# Tuning a nanobody against RimP

The starting design is a 121-residue nanobody (VHH) modelled against ribosome maturation factor RimP from Rhodothermus.

Target sequence: MTQTTHGTPALIEQIRARVEEVLQGTTFFLIDVVVRGRRGAHVVEIFIDGDRGPSLRDLEQLSREIGFLLDSDDLLPGPYTLNVSSPGVDRPLVHPRQYPKHVGRELEVKLVAVADAPAERLRGTLQRADAEAIELRLPDGSQRRLRYEEIQSARVCLPW

Starting nanobody: QVQLQESGGGLVQAGGSLRLSCTYSGQTSSIVRFGWFRQAPGKERETVATISVDSGSTQYADAVKGRFTISRDNAKDTVYLEMNSLKPEDTAVYYCASLSLTRGGGFLSNWGQGTQVTVSS

Structure prediction before any mutation:
């Protein structure tokens, strides 16, 4: 059956906690955990990024370490498939630490709507990214600082 | 840098099918997307299809949706364009391209030399 079912929020939270333990002290960070399929046939997808992006070797090692921990804690009794990967450039940026490596690239940013203003979309070149905010240079040459809490979604603009 | 070589073009009758191949080599670790483009005589080059390296996500020009399929075989370092239900309007030189991230915050496009596709009515 090709139907997708998501794992329970409690299961996803437990998996996230174990992944965070594996990532502690590393240059990698968790982007997302997705659990599909049925009990006894789950597919667990774990998306991990890094300051310079994880290599294929890094992802293989992380997969082994995460798999060992999930098995040891028996969070997913029965058969399951574990996929550990890095987000592609076409996925939205959802973590502050994803931004610094894209300095110099054009982003499209959708802002969180505020009570008195409609949601705003901006397109500009990423100038800086720190722990609290990014700075964009807009087409008119002005700069705009955006705190991450103001950003609903952002993505890298590809020329094609 | 990145070397791209197209093959598989030729003459085909309307309604027929053709598969283009693009082999790539060189400094390929920073490639994030491949694409097929085409240019008919007297017209500007246009995007036909793209495929993202990491996600496999694809995009297609409206004119080719449902007829053309882009795919990549990583083991063979090859990107394909399957073209079905070909129309005379598909006649063009088809180009393979790669898009790489650069360290200075930008992109680098590399292009093949092109392969001719001619669809007779």
């Amino acid at each position: 059956m090709t139907q997708t079912t998501h794992g329970t929020p409690a299961l996803i939270e437990q998996i996230r906690a174990r992944v965070e333990e594996v990532l502690q002290g590393t240059t990698f960070f968790l982007i997302d955990v997705v659990v599909r399929g049925r009990r006894g046939a789950h597919v667990v997808e774990i998306f991990i990024d890094g300051d310079r992006g994880p290599s294929l070797r890094d992802l293989e090692q992380l997969s082994r370490e995460i798999g060992f921990l999930l098995d040891s804690d028996d969070l997913l009794p029965g058969p399951y498939t574990l996929n550990v990967s890095s987000p592609g450039v076409d996925r939205p940026l959802v973590h502050p630490r994803q931004y610094p490596k894209h300095v110099g690239r054009e982003l499209e940013v959708k802002l969180v709507a505020v009570a008195d203003a409609p949601a705003e979309r901006l397109r500009g070149t990423l100038q800086r990214a720190d722990a609290e905010a990014i700075e964009l240079r807009l087409p008119d040459g002005s700069q705009r600082r955006l705190r991450y809490e103001e950003i609903q979604s952002a993505r890298v603009c590809l020329p094609w | 840098q990145v070397q791209l070589q197209e093959s598989g073009g030729g003459l085909v009758q309307a309604g027929g099918s053709l598969r283009l191949s693009c082999t790539y080599s060189g400094q390929t670790s920073s490639i994030v997307r491949f694409g097929w483009f085409r240019q008919a005589p007297g017209k500007e080059r246009e995007t036909v299809a793209t495929i993202s390296v990491d996600s496999g996500s694809t995009q297609y020009a409206d004119a080719v949706k449902g007829r053309f399929t882009i795919s990549r075989d990583n083991a063979k370092d090859t990107v394909y364009l399957e073209m079905n239900s070909l129309k005379p309007e598909d006649t063009a030189v088809y180009y393979c391209a790669s898009l790489s991230l650069t360290r200075g915050g930008g992109f680098l496009s590399n292009w093949g030399q092109g392969t001719q596709v001619t669809v007779s009515s």

Residues are numbered sequentially along each chain, without an antibody numbering scheme. Nothing here is measured: the structures are predictions, and each outcome comes from comparing their computed interface scores.

The nanobody sits around the target's last residue, W160, touching it with R33 of CDR1, F37 of the framework, T50 of CDR2, and A97, L99 and S109 of CDR3. CDR3 also reaches target R105, L158 and P159. At a nearby target loop, binder V32 rests on V89, binder D54 lies against G88, and binder S55 hydrogen-bonds to D90.

## 1. F34L

The mutation puts a smaller, aliphatic leucine in place of binder F34, a CDR1 residue that only grazes target W160. The mutant is level with the starting design in silico and is not kept. Leucine makes equally marginal contact, suggesting that the ring contributes little to the interface.

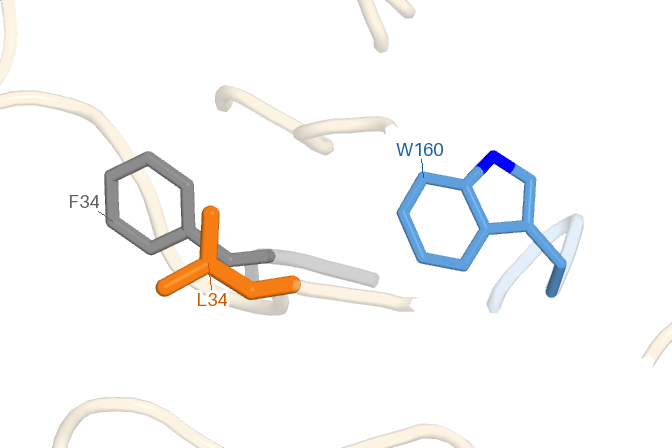
F34L beside target W160, with the old side chain in gray, the new one in orange and the target in blue. Dashes in these pictures mark polar contacts in a single prediction; the description keeps to bonds found in a majority of the models.

## 2. F34Y

Here the same ring at the fringe of target W160 gains a hydroxyl. By the score this is a tie, and F34 stays. Tyrosine also hardly reaches the tryptophan, so the position seems too peripheral for either mutation to matter.

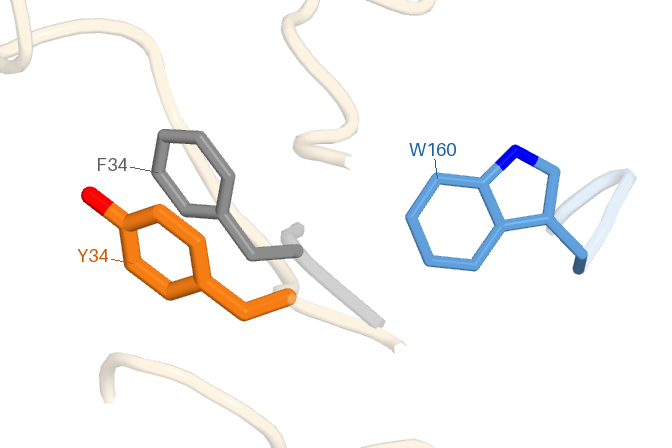
F34Y, shown with target W160.

## 3. S57D

Binder S57 in CDR2, which has no consistent target contact in the starting design, becomes a negatively charged aspartate. Performance in silico is essentially unchanged, and serine is retained. Aspartate finds no steady partner either, which probably explains the indifference.

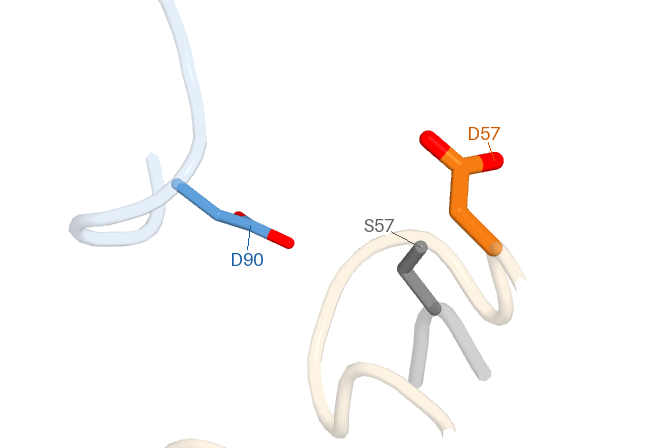
S57D, shown with target D90.

## 4. S98D

Aspartate now replaces binder S98 in CDR3, which just brushes target W160. This mutant is far inferior to the starting design by the score and is dropped. It cannot be placed on the target with confidence. So faint an original contact does not explain the loss; perhaps the charge disturbs the stretch that presents binder A97 and L99.

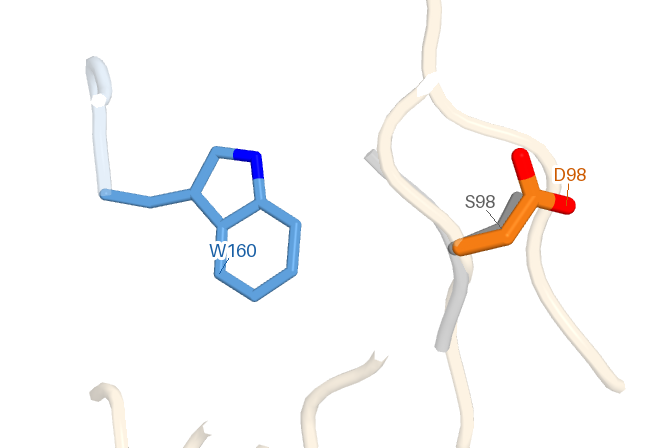
Close-up of S98D and target W160.

## 5. R33W

Binder R33 in CDR1 lies against target L158 and W160 and hydrogen-bonds to the W160 backbone. With tryptophan in its place, the mutant underperforms the starting design by a wide margin in silico, so arginine stays. No reliable binding arrangement emerges. A rigid, bulky ring probably cannot reproduce arginine's combination of a flexible stalk for packing and a charged tip for hydrogen bonding.

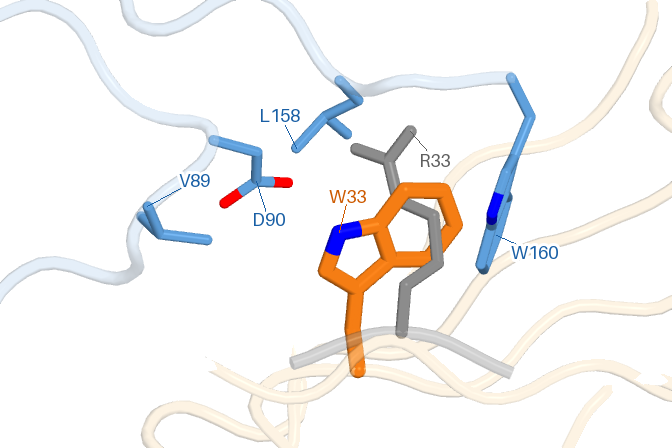
R33W among target V89, D90, L158 and W160.

## 6. L101F

Binder L101 in CDR3 rests against target R105 and is enlarged to phenylalanine. The score does not separate the mutant from the starting design, which is retained. The ring keeps the R105 contact and reaches target V89 and H102, while binder F107 picks up target V156. There appears to be room for a larger hydrophobic group, but extra contacts need not improve a design.

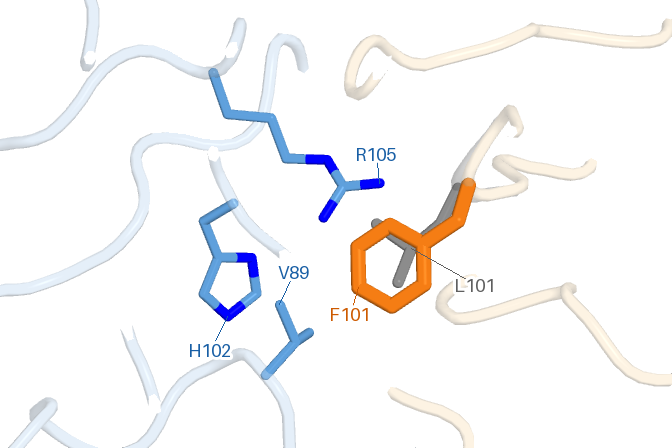
L101F with target V89, H102 and R105.

## 7. S52T

The mutation adds a methyl group to binder S52 in CDR2, which scarcely contacts target D90. The mutant outperforms the starting design in silico and becomes the best design so far. T52 both presses against D90 and hydrogen-bonds to it, although binder D54 loses its contact with target G88. The branched side chain plausibly fills a small gap and steadies the hydroxyl.

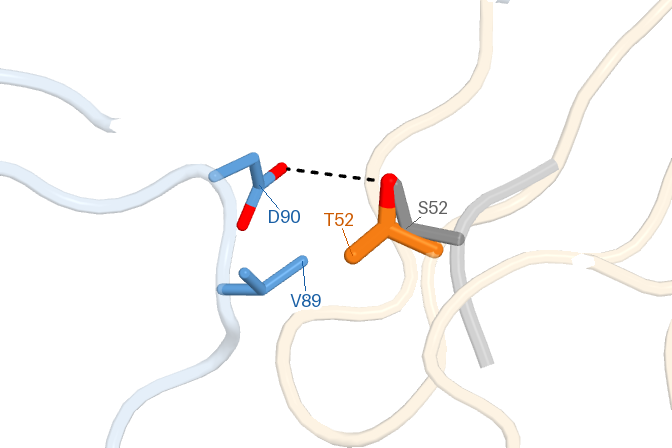
S52T next to target V89 and D90.

## 8. D54L

With S52T carried forward, binder D54 in CDR2 hydrogen-bonds to target S86. Replacing it with leucine gives a mutant on a par with the best design so far in silico, and it is not adopted. L54 now touches target L56, binder T52 meets target G88, and binder F107 meets target V156. These gains may be offset by the loss of the S86 bond and of the bond from binder S55 to target D90.

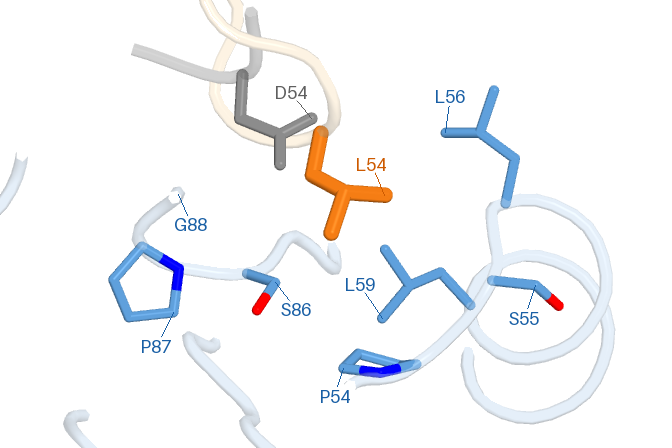
D54L with nearby target residues, including L56, S86, P87 and G88.

## 9. S109D

Binder S109 in CDR3, a hydrogen-bond partner of target W160, becomes aspartate. By the score the mutant matches the best design so far, and S109 remains. D109 lies against the tryptophan without that bond, which suggests that the bond is dispensable or that packing compensates.

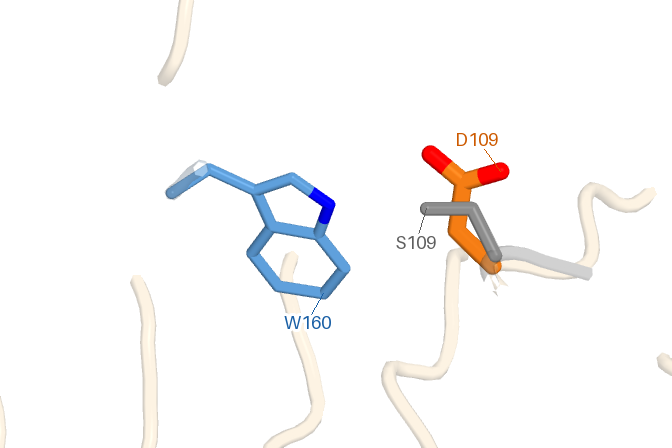
S109D alongside target W160.

## 10. V32I

Binder V32 in CDR1 makes hydrophobic contact with target V89, and isoleucine extends it by one carbon. The mutant is inferior to the best design so far by the score and is set aside. I32 still touches V89, so the contacts offer no clear cause; the space may simply fit valine more closely.

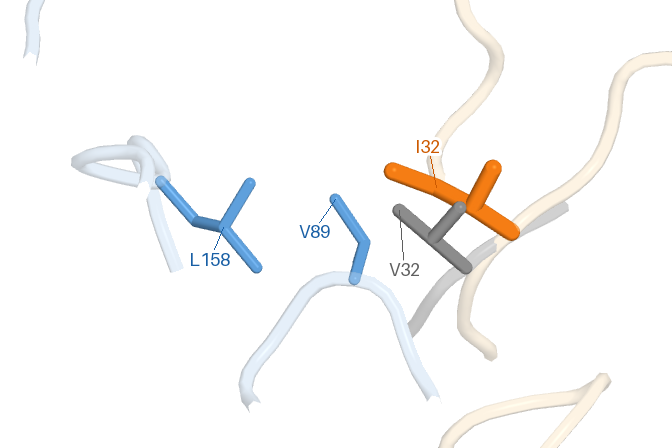
V32I with target V89 and L158.

## 11. L99K

Lysine replaces binder L99, the CDR3 residue nestled against target L158, P159 and W160. In silico this mutant greatly underperforms the best design so far and is discarded. Its placement is too uncertain for contacts to be read. A likely cause is the cost of taking a charged group out of water and setting it against nonpolar side chains.

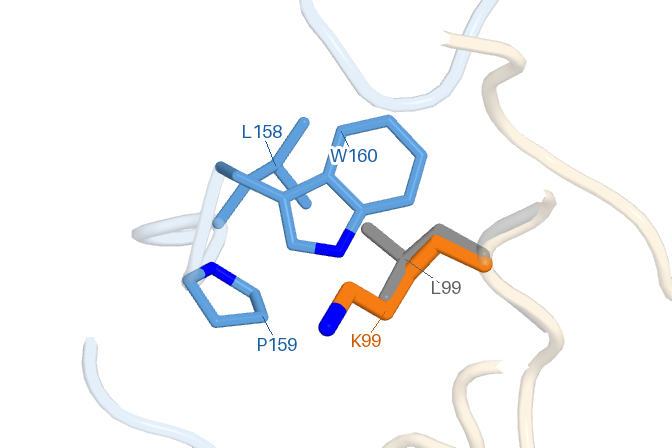
L99K laid onto the earlier design's pose, with target L158, P159 and W160.

## 12. L99V

The same leucine, spanning target L158, P159 and W160, is shortened to valine. The mutant underperforms the best design so far in silico, and leucine stays. V99 retains P159 and W160 but no longer reaches L158, while binder F107 gains target V156. Hydrophobic character alone seems insufficient without the length to cover the patch.

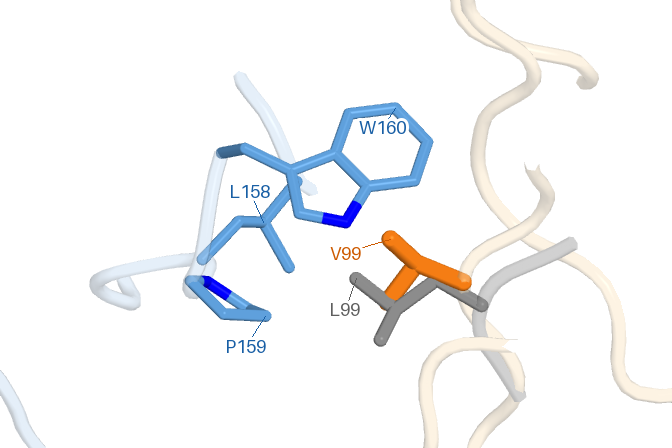
L99V facing target L158, P159 and W160.

## 13. D54N

Binder D54, hydrogen-bonded to target S86, becomes its neutral counterpart asparagine. The mutant is superior by the score, so the best design so far now carries S52T and D54N. N54 keeps the bond to S86. Removing a negative charge near the loop bearing target D90 may ease repulsion or the cost of burial. Leucine also removes the charge but gives up the bond, which could explain why it only ties.

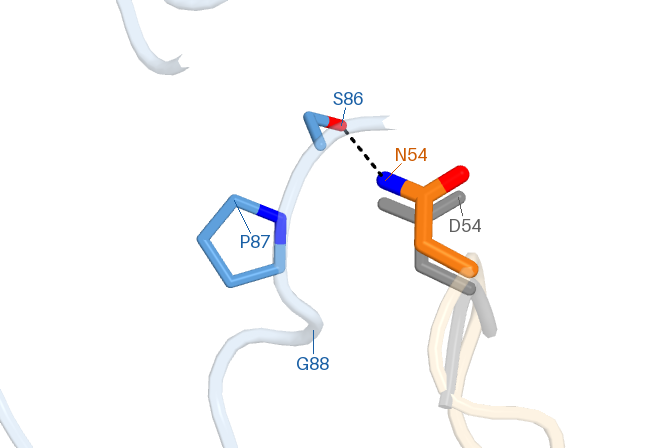
D54N beside target S86, P87 and G88.

## 14. L99F

An aromatic phenylalanine takes the place of binder L99 against target L158, P159 and W160. The score puts this mutant far below the best design so far, and it is not kept. The prediction yields no dependable pose. The ring is probably too bulky; together with lysine and valine, it points to a site selective for both size and nonpolar character.

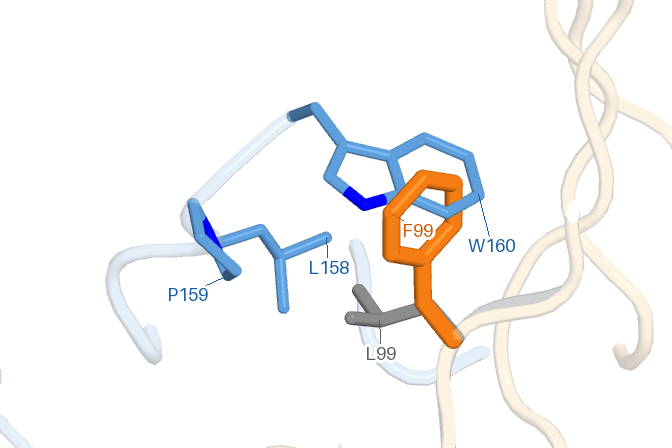
L99F superimposed on the earlier design's pose, with target L158, P159 and W160.

## 15. S55Y

Binder S55 in CDR2 hydrogen-bonds to target D90 and is exchanged for the much larger tyrosine. The mutant falls well short of the best design so far in silico, so serine is retained. Y55 contacts target F47, P87 and R91 but loses the D90 bond. Binder S57, which also bonds to D90 in the best design so far, loses that bond too. The ring apparently disrupts a polar network that its new packing cannot replace.

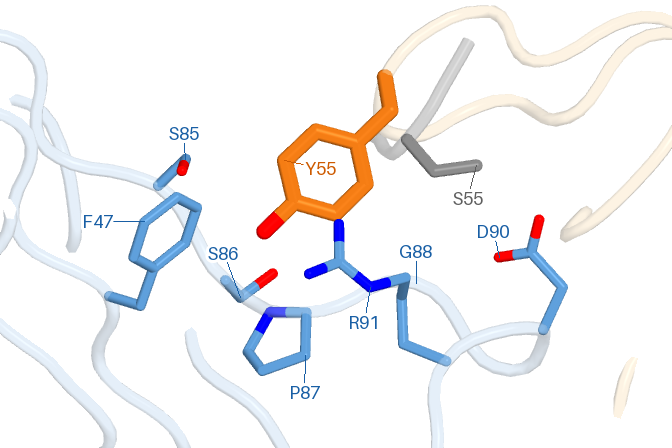
S55Y with surrounding target residues, including F47, P87, D90 and R91.

## 16. T52S

Binder T52, which sits against target D90 in the best design so far, reverts to serine while N54 remains. By the score the mutant is greatly inferior, and threonine stays. S52 only skims D90, binder S57 loses its D90 bond, and binder N54 trades its bond to target S86 for contact with G88. The methyl group thus seems to help position the surrounding CDR2 residues.

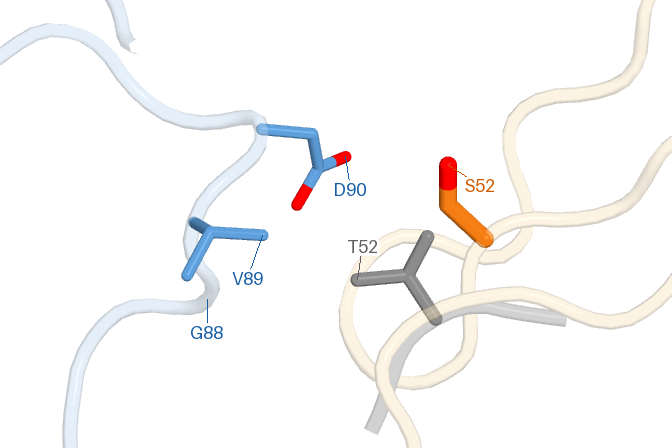
T52S near target G88, V89 and D90.

## 17. L101Q

Polar glutamine replaces binder L101 where it leans on target R105. The mutant heavily underperforms the best design so far in silico and is dropped. Yet Q101 keeps that contact and adds a hydrogen bond to R105, and binder F107 gains target V156, so the contacts do not explain the result. Since phenylalanine is tolerated here in the starting design, nonpolar character may matter more than the added bond.

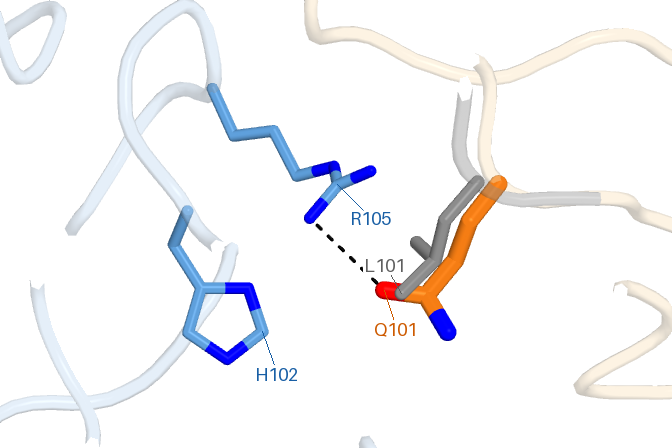
L101Q with target H102 and R105.

## 18. V32T

Binder V32, resting on target V89, becomes threonine, similar in shape but with a hydroxyl in place of a methyl. The mutant is far inferior to the best design so far by the score and is not kept. T32 still touches V89, and binder F107 gains target V156. A hydroxyl against a nonpolar partner is the likely cost; with the isoleucine result, this suggests that both polarity and size count.

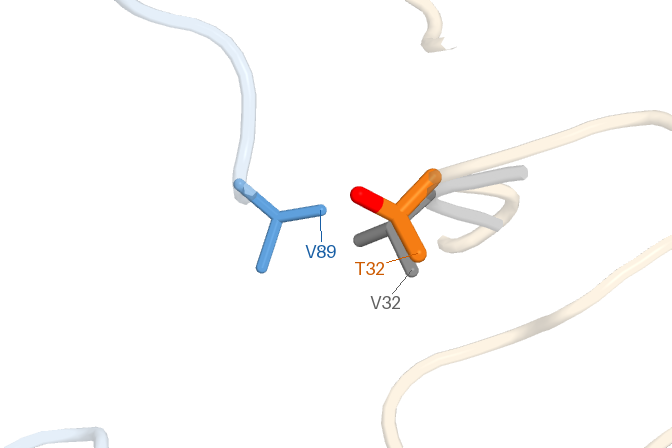
V32T against target V89.

## The resulting design

The best design overall carries S52T and D54N, both in CDR2, and far outperforms the starting design in silico. Its interface is predicted with moderate confidence, and whether it really binds is unknown.

Final nanobody: QVQLQESGGGLVQAGGSLRLSCTYSGQTSSIVRFGWFRQAPGKERETVATITVNSGSTQYADAVKGRFTISRDNAKDTVYLEMNSLKPEDTAVYYCASLSLTRGGGFLSNWGQGTQVTVSS

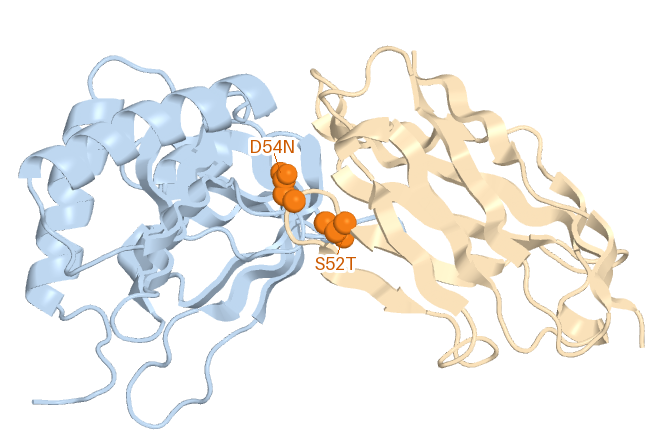
The whole final complex, with the target in pale blue, the binder in pale orange, and the changed side chains T52 and N54 as orange spheres.

## What RimP wants from a binder

At the target's terminal L158, P159 and W160, the predictions favor closely fitted hydrophobic packing, with leucine at binder position 99, plus arginine at 33 to reach the W160 backbone. Binder F37, T50, A97 and F107 complete this surface, though no mutant tests them. Next to target R105, a nonpolar leucine or phenylalanine is favored at binder 101, while the backbones of binder T102 and G106 supply hydrogen bonds.

Along the target loop from S86 to D90, the predictions favor valine at binder 32 against V89 and compact, neutral, polar side chains in CDR2: threonine at 52 against D90, asparagine at 54 bonded to S86, and serine at 55, joined by S57, bonded to D90.

They disfavor charged, shorter or aromatic replacements at binder 99, aspartate at 98, bulky rings at 33 or 55, extra length at 32, and polar groups at 32 or 101. Binder positions 34 and 109 tolerate the mutations tried, as does 57 in the starting design. Overall, predicted binding benefits from small adjustments of fit and charge in CDR2 that leave the hydrophobic contacts intact.